# Reshaping a minibinder against a phage tail assembly protein

The starting design was a 92-residue minibinder that laid its first helix across a largely helical site on a phage tail assembly protein from Rhodocyclales. All structures and binding outcomes here were computed, and none was tested in the lab.

Target sequence, possibly one domain of the protein: MDTKTITLETPLPRGETKIDSLTLRKPNVGALRGVSLRALLDMEANAIATVLPRISEPCLVAAEINTMAAPDLLQTGMVIAGFFLPREALAEANASVGSLT

Starting binder: DEDEDEDSDSEKEERERIAEILLYLFNKLRNLRESGADDAKVKKAKKALRKVIKKFAKKHGFSKKAEKKLYKFADNPDAVSFDILLKVLDDQ

The binder's Tyr24 nestled among the target's Met78, Ala81, Gly82, Leu85 and Leu90. Binder helix 2 rested against target Glu92, Ser96 and Val97, while helix 4 met target Arg38 and Asp42. Each step mutated the best design so far, called the reference, and was compared with it.

## Step 1: R30V

R30V gave a poorer predicted binder. The binder's Arg30 had rested on target Leu74, which a short valine may not reach. The variant could not be placed reliably, so its contacts are unknown.

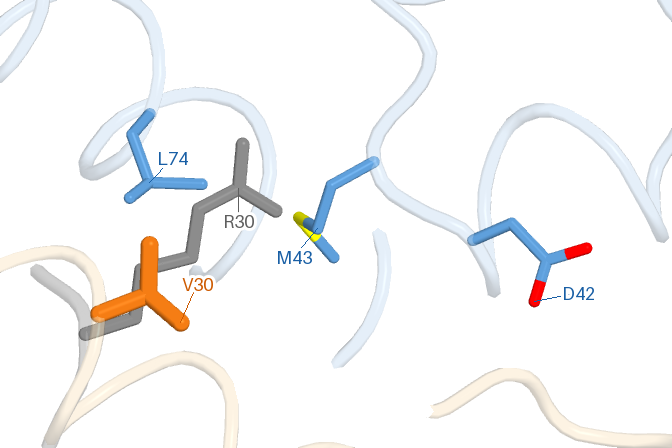
R30V near target Asp42, Met43 and Leu74, with the old side chain gray, the new one orange and target residues blue. In every panel, a dashed line is a polar contact in that particular model; the text follows the consensus of the predictions, so the two can differ.

## Step 2: N27L and V52M

With N27L and V52M, the design was a poorer predicted binder, and its position was uncertain. Binder Asn27 had hydrogen-bonded to the backbone of target Leu41, which leucine's side chain cannot do. That is a plausible cost, though replacing binder Val52 beside target Ser96 may also have mattered.

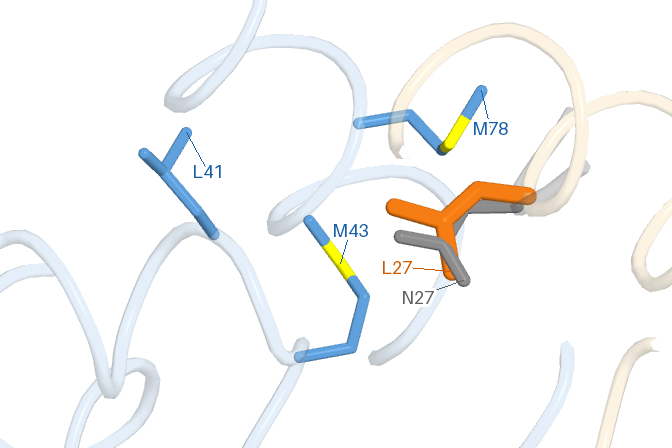
N27L beside target Leu41, Met43 and Met78.

## Step 3: R30I, K51R and F82R

Together, R30I, K51R and F82R made a poorer predicted binder with no clear placement. Binder Phe82 had leaned on target Arg38, so an arginine there might be repelled. The binder's Arg30 was also replaced again, while its Lys51 had no lasting contact to lose.

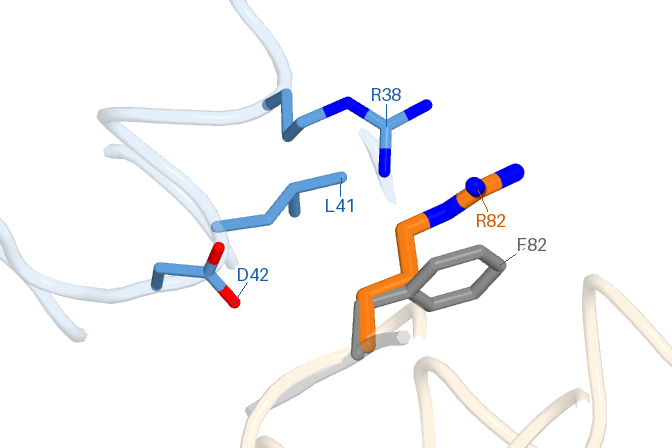
F82R with target Arg38, Leu41 and Asp42.

## Step 4: E20T and V52R

E20T and V52R produced a better predicted binder, which replaced the starting design as the reference. Where binder Val52 had only touched target Ser96, arginine hydrogen-bonded to it and formed a salt bridge with target Glu92. Binder Thr20 kept the contact with target Leu41. The charge pairing is an attractive explanation, but neither mutation was tried alone.

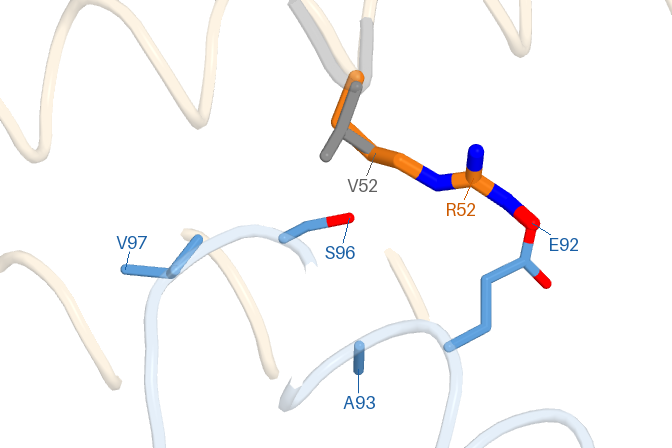
V52R among target Glu92, Ala93, Ser96 and Val97.

## Step 5: T20E, Y24S and E34Q

The variant with T20E, Y24S and E34Q was a far poorer predicted binder and had no dependable fit. Serine would leave much of the nonpolar patch around target Met78 and Leu85 uncovered. Undoing binder Thr20, or altering binder Glu34 beside target Pro71 and Leu74, could have added to the loss.

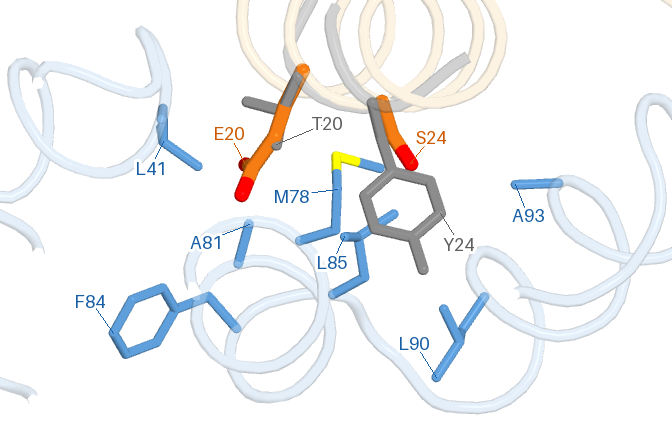
Y24S and T20E laid onto the earlier pose, near target Leu41, Met78, Leu85 and Leu90.

## Step 6: S35I and F82K

Pairing S35I with F82K yielded a much poorer predicted binder whose position was unresolved. Binder Ser35 had only grazed the target, whereas binder Phe82 had lain against target Arg38 and Leu41. Trading that ring for a positive charge is the likelier culprit.

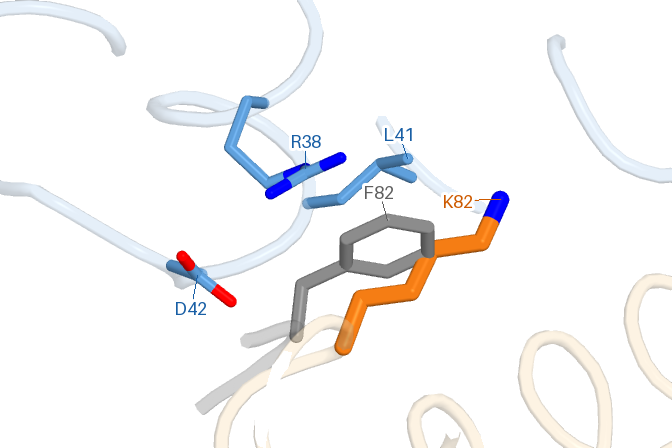
F82K beside target Arg38, Leu41 and Asp42.

## Step 7: K28L and E34Q

K28L and E34Q gave a comparable predicted binder, and neither was kept. Binder Leu28 gained contact with target Ala93 but lacked lysine's hydrogen bond to the target's Gly98 backbone. Binder Gln34 lost target Pro71 and only brushed Leu74. Gains and losses may have canceled.

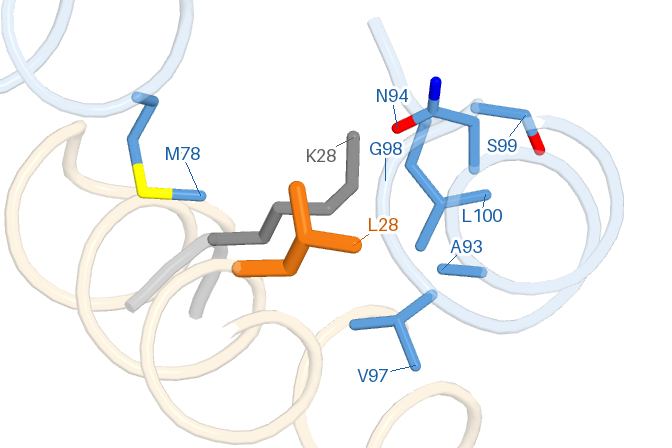
K28L among target Met78, Ala93, Val97 and Gly98.

## Step 8: L25F

L25F alone made a better predicted binder and was carried forward. The leucine had touched target Ala93 and Val97; the ring lay against Glu92 and Ala93, perhaps covering that helix more fully. Nearby, binder Leu32 picked up target Val97, while binder Lys28 shifted from target Met78 and Gly98 to Asn94.

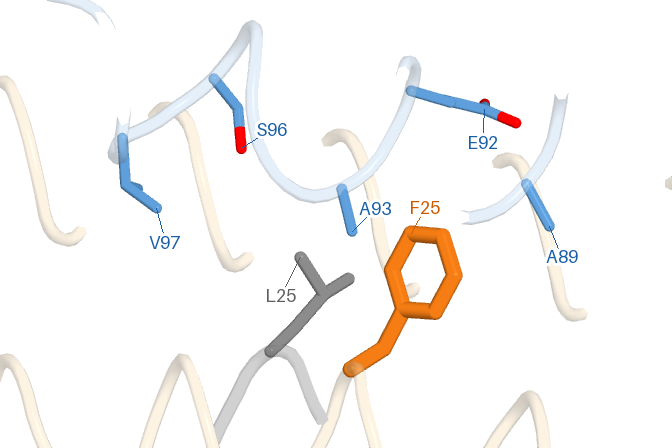
L25F facing target Glu92, Ala93 and Val97.

## Step 9: Y24W, N27F and N31V

Combining Y24W, N27F and N31V left a far poorer predicted binder with no trustworthy placement. Binder Tyr24 had hydrogen-bonded to target Asn94, and binder Asn27 to the target's Leu41 backbone. Bulkier rings may have broken both bonds and crowded the site. Binder Asn31 had made only glancing contact.

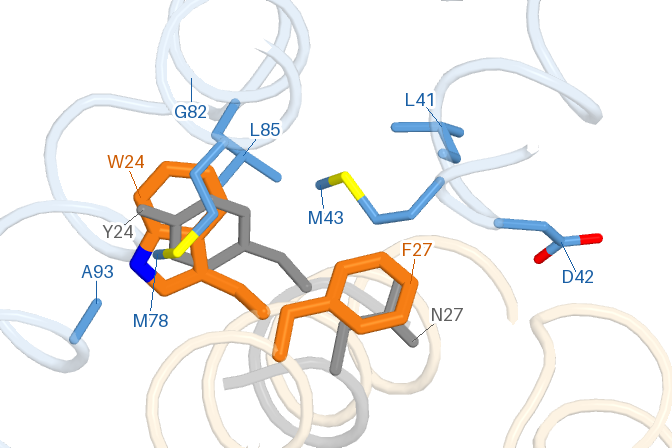
Y24W and N27F near target Leu41, Met43, Met78 and Leu85.

## Step 10: Y24P and L32I

Y24P with L32I was a much poorer predicted binder, and its fit remained uncertain. Proline removes the tyrosine ring and tends to disrupt helices, which probably outweighed the conservative change at binder Leu32, beside target Val97.

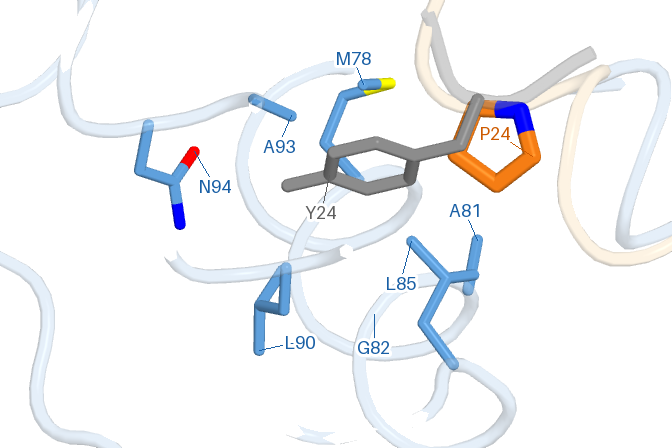
Y24P laid onto the earlier pose, among target Met78, Leu85, Leu90 and Asn94.

## Step 11: L23Y, F25Y and F82L

L23Y, F25Y and F82L resulted in a far poorer predicted binder that could not be positioned with confidence. Binder Leu23 and Phe82 had both contacted target Leu41 and Asp42, so enlarging one while shrinking the other may have spoiled their joint fit. The added hydroxyl of binder Tyr25 could also have been awkward near target Ala93.

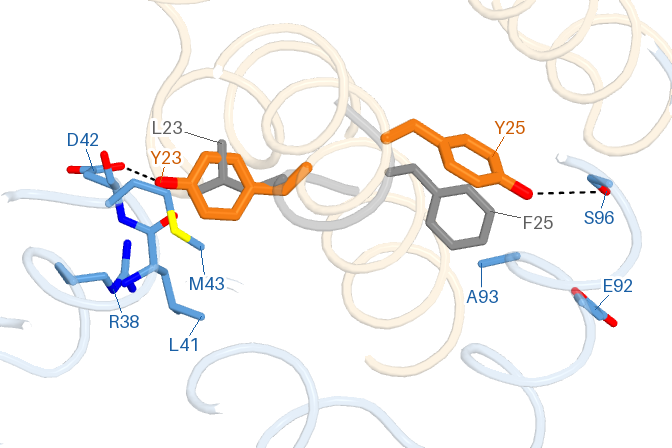
L23Y and F25Y with target Leu41, Asp42, Glu92 and Ala93.

## Step 12: K28L and R52M

The design carrying K28L and R52M was a poorer predicted binder. Binder Leu28 found nonpolar partners in target Met78, Ala93, Val97 and Leu100, but lost the hydrogen bond to Asn94. Binder Met52 still touched target Glu92 without arginine's salt bridge, a plausible source of the decline.

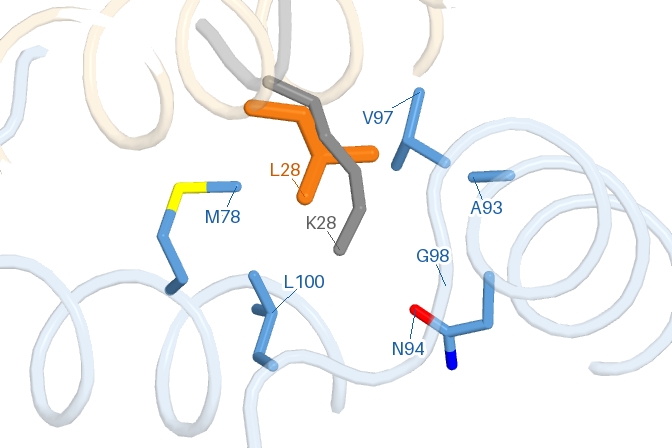
K28L near target Met78, Ala93, Val97 and Leu100.

## Step 13: K28L

On its own, K28L gave a better predicted binder and joined the reference. Leucine gave up the hydrogen bond to target Asn94, kept Ala93 and Val97, and added Met78, suggesting that this spot favors nonpolar packing.

This singles out R52M as the liability in step 12. In step 7, either E34Q or the absence of binder Phe25 may have masked the benefit.

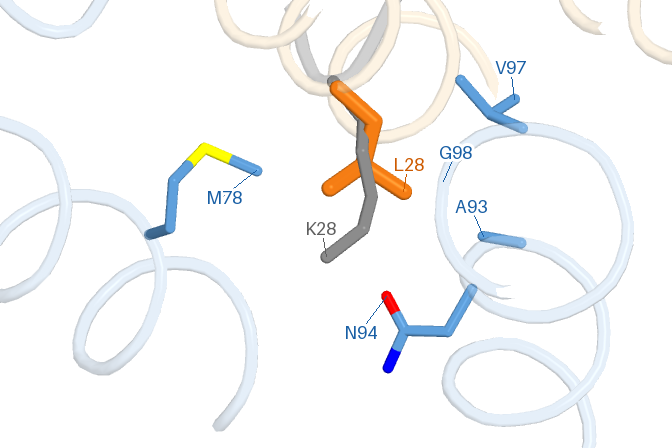
K28L with target Met78, Ala93, Asn94 and Val97.

## Step 14: L28N and N31D

L28N and N31D made the design a far poorer predicted binder with no reliable pose. Asparagine probably weakened the nonpolar packing just gained, while aspartate would put a charge near the target's hydrophobic Leu74 and Met78.

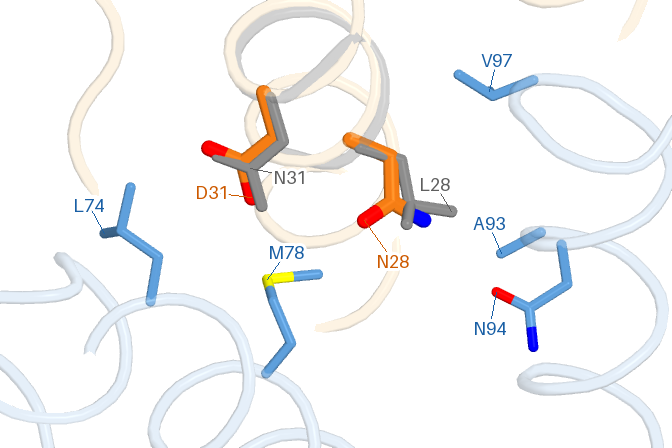
L28N and N31D laid onto the earlier pose, near target Leu74, Met78 and Val97.

## Step 15: L49S and D83E

With L49S and D83E came a much poorer predicted binder. Binder Asp83 had formed a salt bridge with target Arg38, which glutamate lost despite having the same charge. Binder position 49 had no consistent target contact before or after, but serine there may have loosened the binder's own fold.

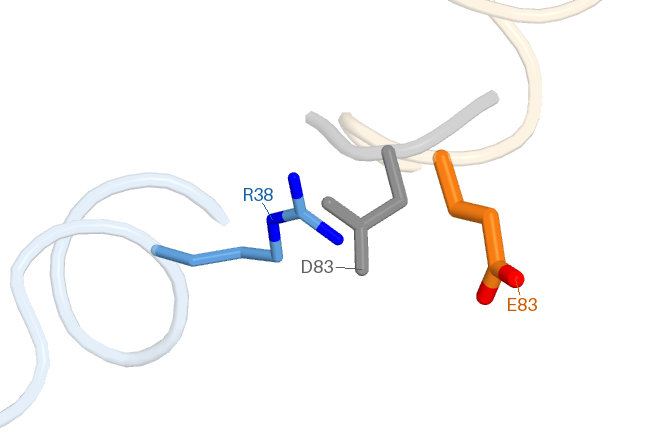
D83E beside target Arg38.

## Step 16: L23I, S35L and F82Y

L23I, S35L and F82Y delivered a better predicted binder, and all were kept. Binder Leu35 reached target Leu74 and Gln75, where serine had made no steady contact. Binder Tyr82 preserved phenylalanine's interactions, and binder Ile23 held target Leu41 but lost Asp42. The added leucine packing may explain the gain, though it was not isolated.

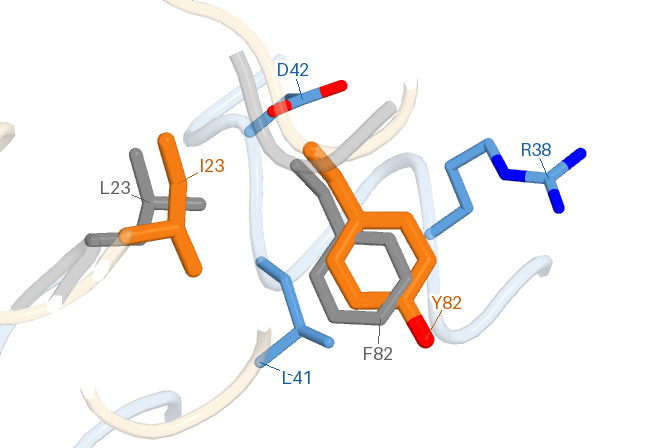
F82Y and L23I around target Arg38, Leu41 and Asp42.

## Step 17: E34F and A40K

Adding E34F and A40K gave a better predicted binder, which became the reference. Binder Glu34 had touched target Pro71 and Leu74; phenylalanine touched only Leu74, but may suit that nonpolar partner better. Binder Asn31 gained target Leu100. Binder position 40 stayed off the interface, so contacts cannot explain any contribution from it.

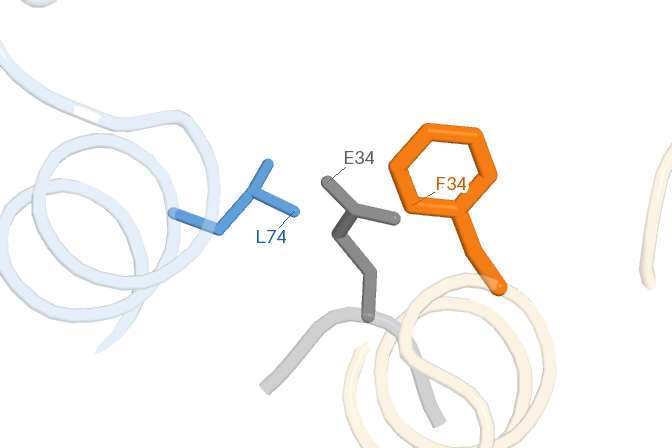
E34F beside target Leu74, with the old binder laid onto the new pose.

## What this target wants from a binder

The best design came from step 17 and was a far better predicted binder than the start. It carried E20T, L23I, L25F, K28L, E34F, S35L, A40K, V52R and F82Y.

Final binder: DEDEDEDSDSEKEERERIATILIYFFNLLRNLRFLGADDKKVKKAKKALRKRIKKFAKKHGFSKKAEKKLYKFADNPDAVSYDILLKVLDDQ

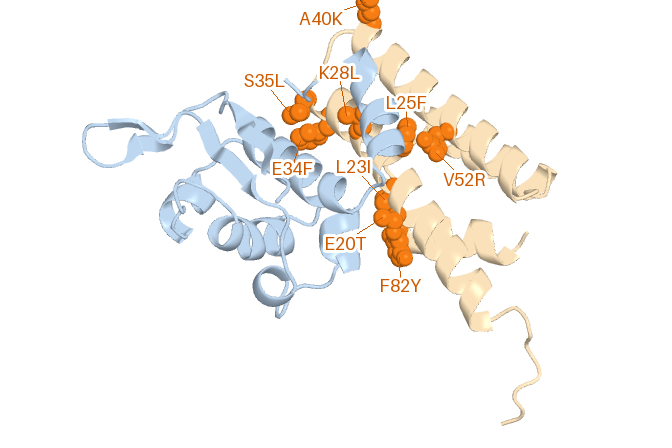
The final complex, with the target pale blue, the binder pale orange and side chains that differ from the start as orange spheres.

The predictions favor a mostly nonpolar face on binder helix 1: tyrosine at 24 against target Met78 and Leu85, phenylalanine at 25 and leucine at 28 around target Ala93, and probably hydrophobic residues at 34 and 35 over target Leu74.

They also favor well-placed polar partners. In the final model, binder Asn27 bonded to the target's Leu41 backbone, binder Arg52 paired with target Glu88 and Glu92, and binder Asp83 and an aromatic ring at 82 met target Arg38.

The predictions argue against valine at binder position 30 and methionine at 52. Replacing Tyr24, Asn27 or Asp83, or putting a positive charge at 82, also looks unfavorable, although those binder mutations were only tried alongside others.